Mutating a Minibinder Against a Roadblock/LAMTOR2 Domain Protein

The starting design is an 89-residue minibinder that lays its third and fourth helices across a largely hydrophobic, helical patch of its target, a Roadblock/LAMTOR2 domain-containing protein from Bacteria candidate phyla. All structures are models, and all binding effects are predicted from them rather than measured.

Target sequence: MEQNGEEYKKILTEIIQKQIIILGPDIAIIKARNVVSLTITDDGTVTAIEGDPRPALQQLIDEYVSLSGLIVKKTMEPLLAKYPSIKVPNPVLKA

Starting design: SSRLMRRLEEYRQAIAGAETAYDALALFRQAVGIVDHPRVRRYGQTLYRFLADVVDRDLAGGVPEAELVQLVAQGADVLMLQVEIAENQ

The two are predicted to dock like this:
Amino acid sequence: MEQNGEEYKKILTEIIQKQIIILGPDIAIIKARNVVSLTITDDGTVTAIEGDPRPALQQLIDEYVSLSGLIVKKTMEPLLAKYPSIKVPNPVLKA
Amino acid sequence: SSRLMRRLEEYRQAIAGAETAYDALALFRQAVGIVDHPRVRRYGQTLYRFLADVVDRDLAGGVPEAELVQLVAQGADVLMLQVEIAENQ
């Protein structure tokens, strides 16, 4: 349980930091902070997750998909390969 | 909004109508070039390199041109949002 939470903090951080590189920090951090269960530093590090991390991951992906679903799809492909135990919940990533 | 935003909207529409993914990329690169906010221009250059790398890979992988044109058009939406944020600060 503790290990699953740490793995989720790692993938959430990697998603946000990839979006910082692609979208710039202003867009990437504003969208990430809409996921209210996450504690996020100004450099995009997730330090805490309140409650179940699975819906937090879905919500974070949904926030970025609202801007650019195809860009999210292309940035997520290599990240998801690094975390095979984490299921991809967002339907845009399956299209 | 600004004259820059109007010009960028013209680029966005031209990108969406491009016949090939490389035509869309060339238009996107031109759009980045007219951005007069240096931080936004730098982010746009990074986004261009990401899009170009994806286009190169996915064309070789058989992804349809129209899908990749749409990808670049979404890049233009992001660029315009970055300019809007910079102008409102």

On binder helix 3, Tyr43, Thr46 and Phe50 cover the target's Ile21 to Pro25 stretch, while Arg57 and Asp58 pair with target Glu77 and Lys74. On helix 4, Leu71 and Gln74 meet target Leu70 and Ile71, and Val78, Leu81, Gln82 and Ile85 line the patch around target Leu23 and Ile27. Each mutant is compared with the parent sequence, the best design so far, which changes only when a mutant improves on it.

Q: What happens to binding when the binder carries Glu67Tyr and Leu71Glu?

A: Binding probably deteriorates. Leu71 rests against target Leu70, Ile71 and Lys74, but glutamate keeps only Leu70, which Tyr67 merely grazes. The binder also loses Arg57's salt bridge and Gln74's hydrogen bond to target Gly69. Placing a charge in a hydrophobic contact is a plausible cause.

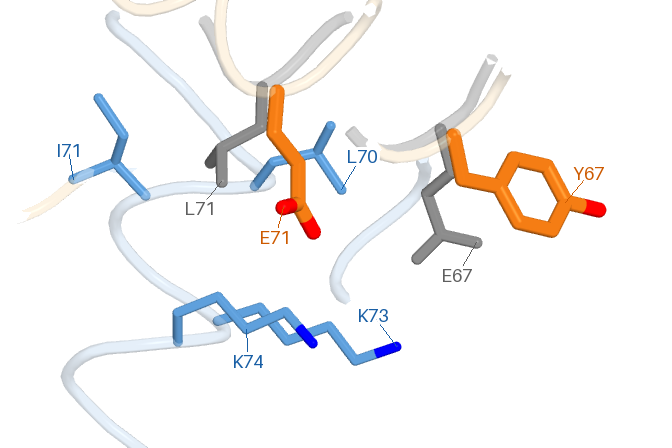
Leu71Glu and Glu67Tyr are shown with old side chains gray, new ones orange, and target Leu70, Ile71, Lys73 and Lys74 blue. In every panel, a dashed line is a polar contact in that particular model; only those that persist from model to model count as bonds in the text.

Q: Do Leu81Pro and Ile85Val improve complementarity at the interface?

A: No, predicted binding worsens sharply, and the mutant cannot be placed reliably. Both original residues touch target Ile27, and Leu81 also reaches target Leu67. Proline lacks a backbone NH and may distort helix 4 here.

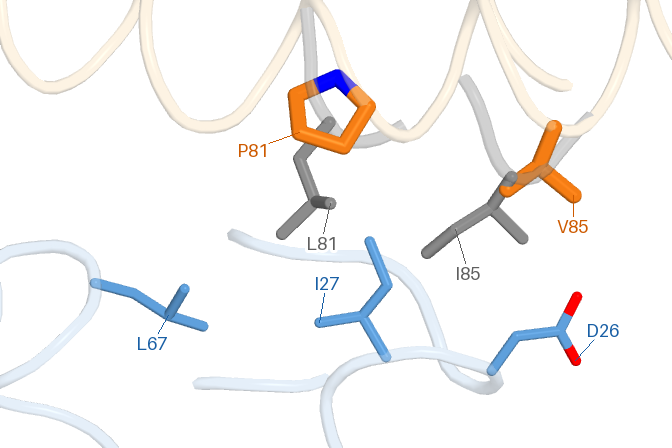
Leu81Pro and Ile85Val appear beside target Asp26, Ile27 and Leu67.

Q: Assess whether Leu47Tyr and Gln74Ala damage binding.

A: They do; predicted binding suffers badly, with no dependable bound arrangement. Gln74 hydrogen-bonds to the backbone of target Gly69 and Leu70, which alanine's side chain cannot do. Tyrosine may also be too bulky where Leu47 brushes target Ile22 and Ile71.

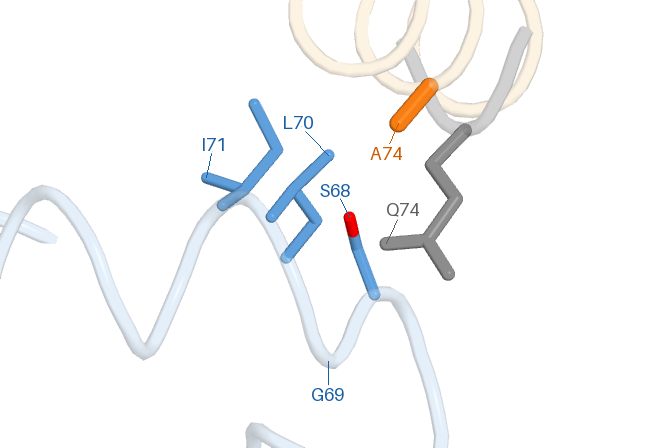
Gln74Ala is shown with target Ser68 through Ile71.

Q: Relative to the parent sequence, would Leu47Val and Val78Trp be expected to raise or lower binding?

A: Lower it greatly, most likely. No convincing complex emerges. Val78 sits against target Leu23, where tryptophan may not fit, though valine at 47, a poorer helix former than leucine, could contribute.

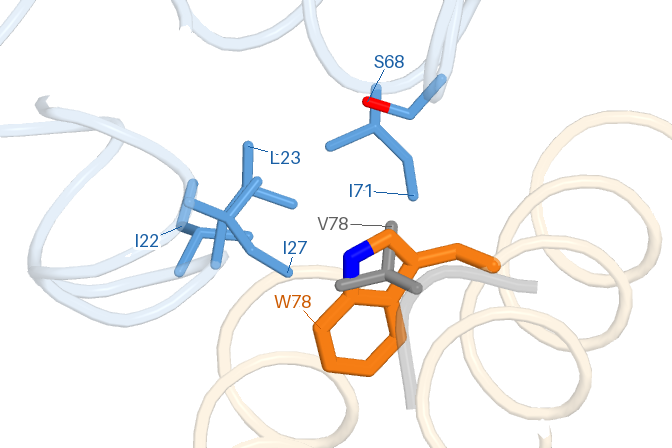
Val78Trp is drawn among target Ile22, Leu23, Ile27, Ser68 and Ile71.

Q: What happens to binding with Arg57His and Gln82Val?

A: It probably weakens. His57 gives up the salt bridge to target Glu77, though it also escapes the like charge of target Lys74. Val82 still touches target Ile27 but loses the hydrogen bond to the target's Leu23 backbone. Either loss could matter.

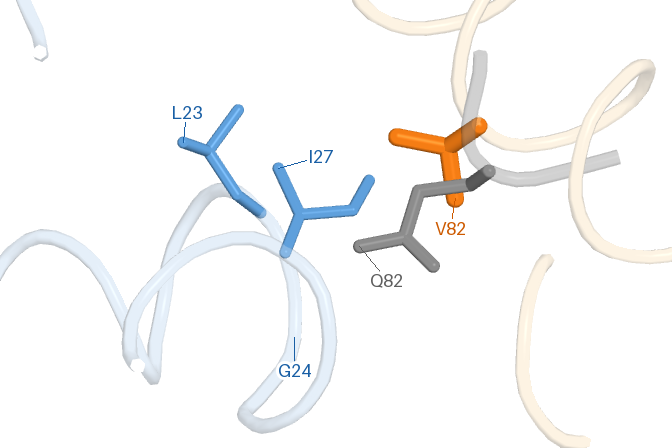
Gln82Val appears with target Leu23, Gly24 and Ile27.

Q: Do Gln82Trp and Ile85Trp improve the fit to the target?

A: No, modelled binding worsens. Trp82 keeps the backbone bond to target Leu23 and lies against that residue and Ile22, while Trp85 meets target Asp26 and Ile30. Both leave target Ile27, suggesting that the new contacts do not repay the old ones.

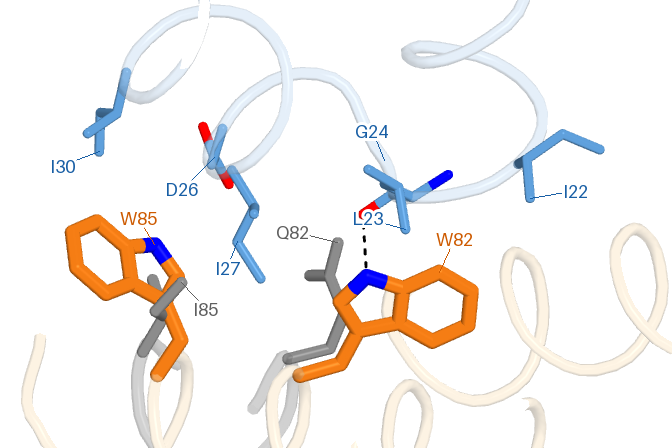
Gln82Trp and Ile85Trp are shown near target Ile22, Leu23, Asp26, Ile27 and Ile30.

Q: Assess whether Glu19Arg, Ile34Glu and Gln74Glu damage binding.

A: They don't; predicted binding improves, and this mutant becomes the parent sequence. Glu74 keeps glutamine's contacts and adds a hydrogen bond to the backbone of target Ile71. Target Gly69 to Ile71 begin a helix, whose exposed NH groups should welcome a carboxylate. Binder positions 19 and 34 make no lasting target contact, so Glu74 offers a likely explanation, although it is not tested alone.

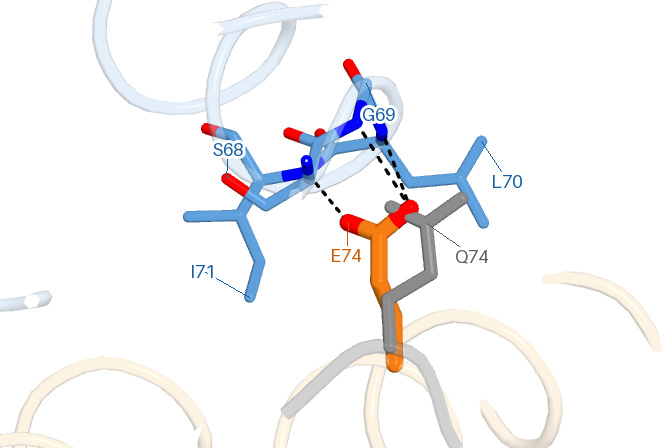
Gln74Glu is drawn beside target Ser68 through Ile71.

Q: Would Tyr43Leu and Val78Gln be expected to raise or lower binding?

A: Neither; binding likely stays about level, and the parent sequence stands. Leu43 keeps target Gly24 but loses Pro25. Gln78 retains target Leu23, adds Ser68 and bonds to the Leu67 backbone. Elsewhere, binder Arg39 loses a salt bridge to target Asp26, and binder Asp58 nears the like-charged target Glu77. Gains and losses may cancel.

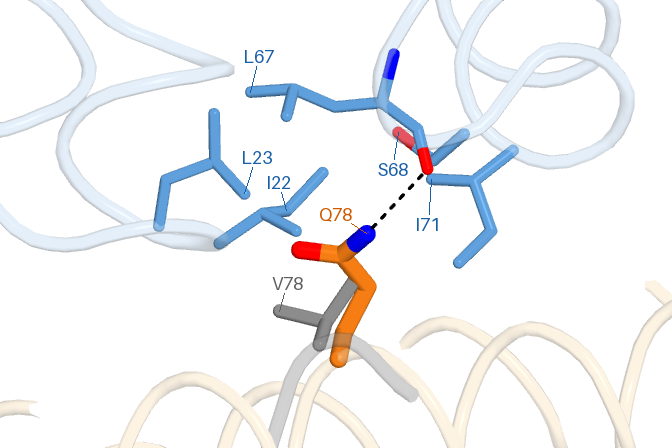
Val78Gln appears among target Ile22, Leu23, Leu67, Ser68 and Ile71.

Q: What happens to binding when the binder carries Tyr43Glu and Arg57Glu?

A: Binding probably improves, and both mutations are carried forward. Their own contacts do not explain it: Glu43 trades packing against target Gly24 and Pro25 for a place near the negative Asp26, and Glu57 has no stable partner. Removing arginine's repulsion with target Lys74 may help, although His57 also does so in a weaker mutant. Binder Leu51 gains a possibly useful contact with target Ile71.

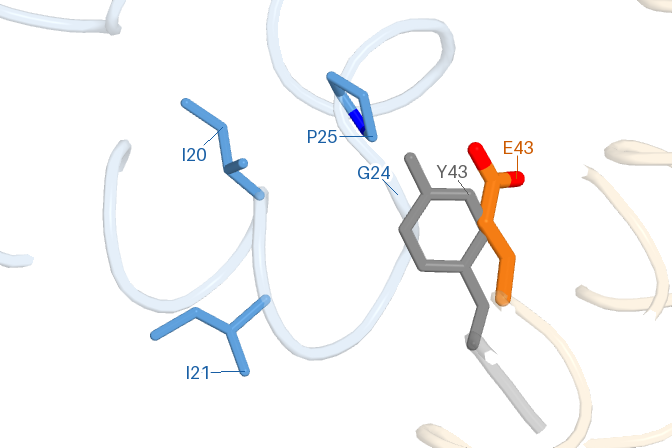
Tyr43Glu is shown with target Ile20, Ile21, Gly24 and Pro25.

Q: Do Arg39Trp and Leu71Ile improve complementarity?

A: No, computed binding worsens. Trp39 forfeits the salt bridge to target Asp26, and the new isoleucine holds target Leu70 but loses target Ile71. Binder Thr46 and Ile85 also slip away from target Ile21 and Asp26, respectively, suggesting a small shift across the interface.

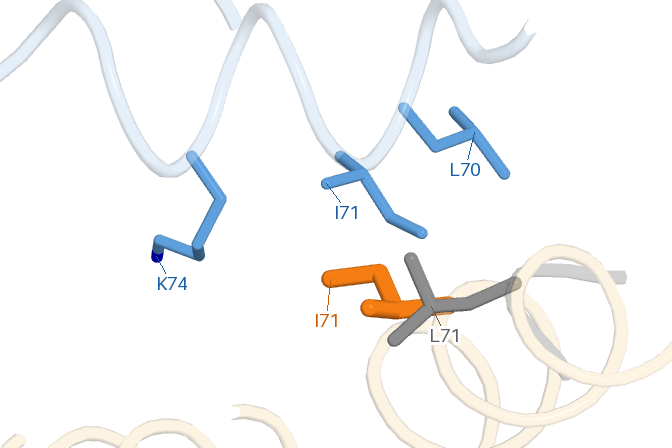
Binder Leu71Ile is drawn with target Leu70, Ile71 and Lys74.

Q: Assess whether Thr46Leu, Phe50Trp and Glu74Tyr damage binding.

A: They do; predicted binding falls steeply, leaving no trustworthy pose. Tyrosine is unlikely to reproduce Glu74's bonds to the target backbone. Larger side chains may also crowd the places where Thr46 meets target Ile21 and Phe50 meets target Ile22 and Thr75.

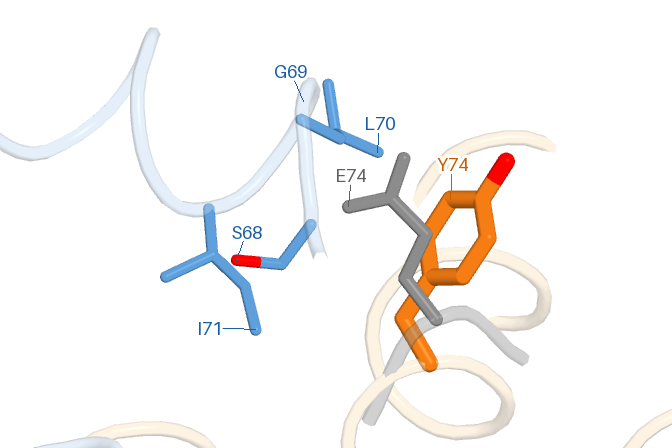
Glu74Tyr appears beside target Ser68 through Ile71.

Q: Relative to the parent sequence, would Arg39Tyr, Thr46Asp and Gly75Trp be expected to raise or lower binding?

A: Lower it severely, most likely. The mutant's placement is uncertain, but the parent suggests reasons. Tyr39 cannot form the salt bridge to target Asp26, Asp46 brings charge to target Ile21, and Trp75 adds bulk where glycine just skims target Ile71.

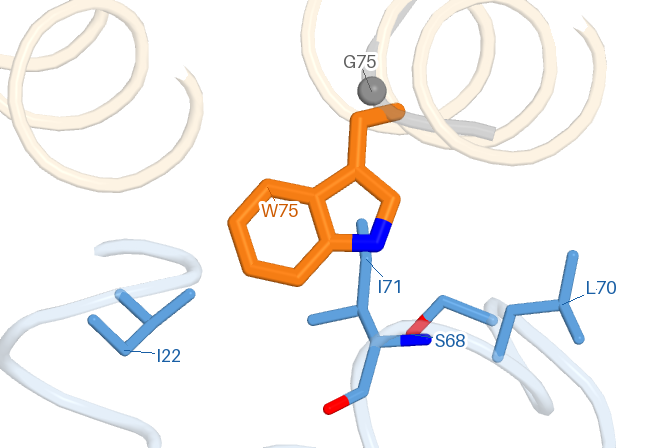
Gly75Trp is laid onto the parent's pose near target Ile22, Ser68, Leu70 and Ile71.

Q: What happens to binding with Arg39His and Glu74Asn?

A: It probably deteriorates a great deal. His39 loses target Asp26. Asn74 keeps the backbone bond to target Ile71 but drops those to Gly69 and Leu70, presumably because a shorter, neutral side chain caps that helix less well.

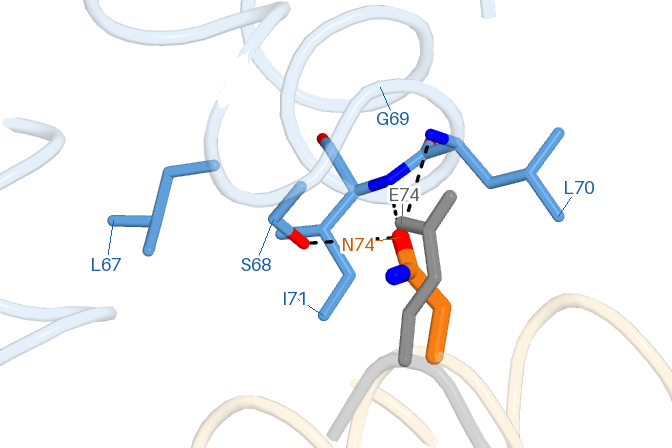
Glu74Asn is shown with target Leu67 through Ile71.

Q: Do Ser1Pro, Val63Ala and Glu67Arg improve the fit?

A: No, predicted binding is essentially unchanged, and the mutations are not kept. Binder positions 1 and 63 lie in loops without persistent target contact, and position 67 only brushes target Leu70 with either charge.

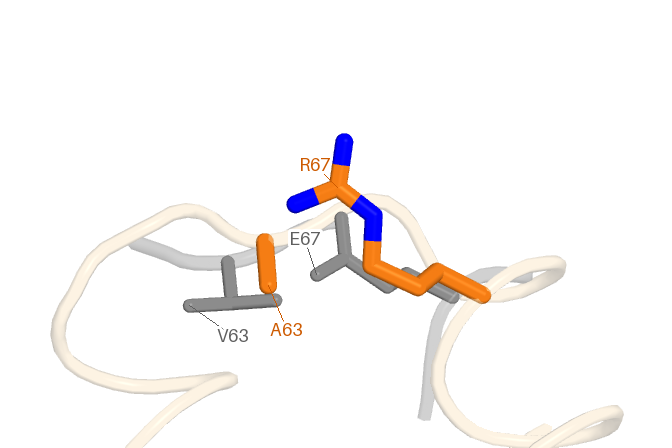
Glu67Arg and Val63Ala are shown with no target residue close enough to draw.

Q: Assess whether Thr46Ile and Leu81Glu damage binding.

A: They don't; modelled binding improves, and both join the parent sequence. The partners stay the same, so any reason is tentative. Ile46 offers target Ile21 a more hydrophobic surface. Glu81 still lies against target Ile27 and Leu67, perhaps using its methylene groups while its charge faces water.

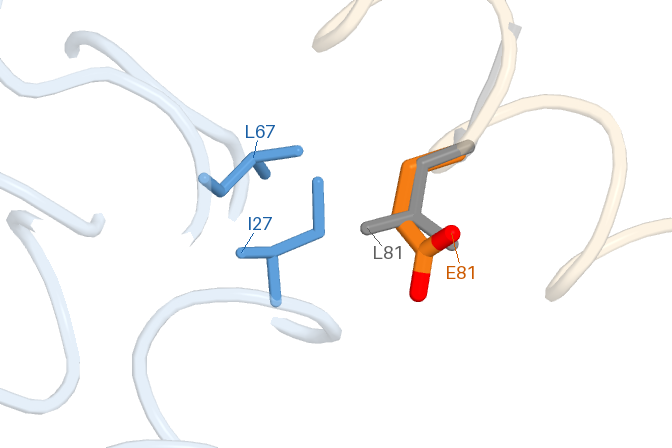
Leu81Glu appears beside target Ile27 and Leu67.

Q: Would Glu67Leu and Gln70Trp be expected to raise or lower binding?

A: Lower it substantially, most likely, with no reliable complex to inspect. Binder Gln70 rests on target Leu70, which binder Glu67 grazes. Tryptophan might crowd this edge and disturb binder Glu74, a helical turn away.

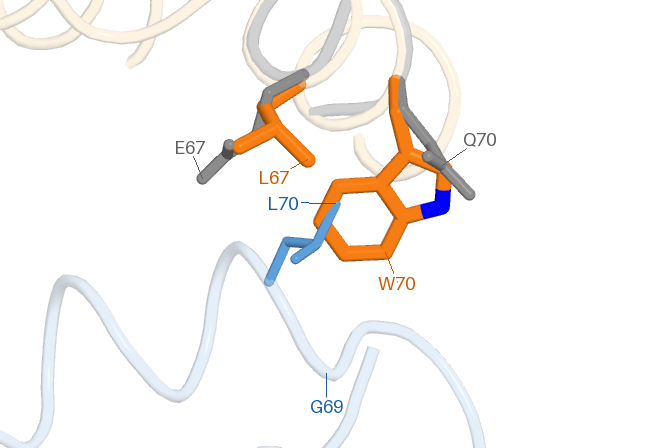
Gln70Trp and Glu67Leu are laid onto the parent's pose beside target Gly69 and Leu70.

The best design carries Glu19Arg, Ile34Glu, Tyr43Glu, Thr46Ile, Arg57Glu, Gln74Glu and Leu81Glu. It is predicted to bind far better than the starting design, with a confidently modelled interface.

Final design: SSRLMRRLEEYRQAIAGARTAYDALALFRQAVGEVDHPRVRREGQILYRFLADVVDEDLAGGVPEAELVQLVAEGADVLMEQVEIAENQ

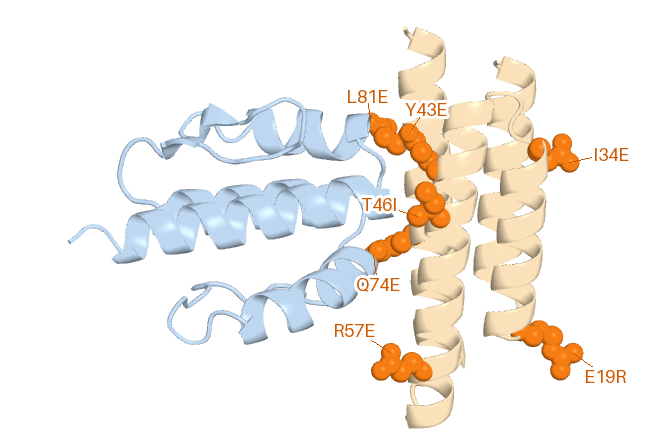
The final complex shows the target in pale blue and the binder in pale orange, with side chains that differ from the start as orange spheres.

Against this target, the predictions favor glutamate at binder position 74, bonding to the backbone of target Gly69 to Ile71. Around it they favor closely fitted hydrophobic side chains: Ile46 and Phe50 at target Ile21 and Ile22, Leu51 and Leu71 at target Ile71, Val78 at target Leu23, and Ile85 at target Ile27. Polar links complete the interface, with Arg39 pairing with target Asp26, Asp58 with target Lys74, and Gln82 bonding to the target's Leu23 backbone. Glutamine at binder position 78 and glutamate at 81 appear tolerable.

The predictions disfavor replacing binder Glu74, Arg39 or Leu71, putting proline in helix 4, and adding tryptophan along the binding face. Because every mutant combines mutations, these preferences are inferences about individual positions.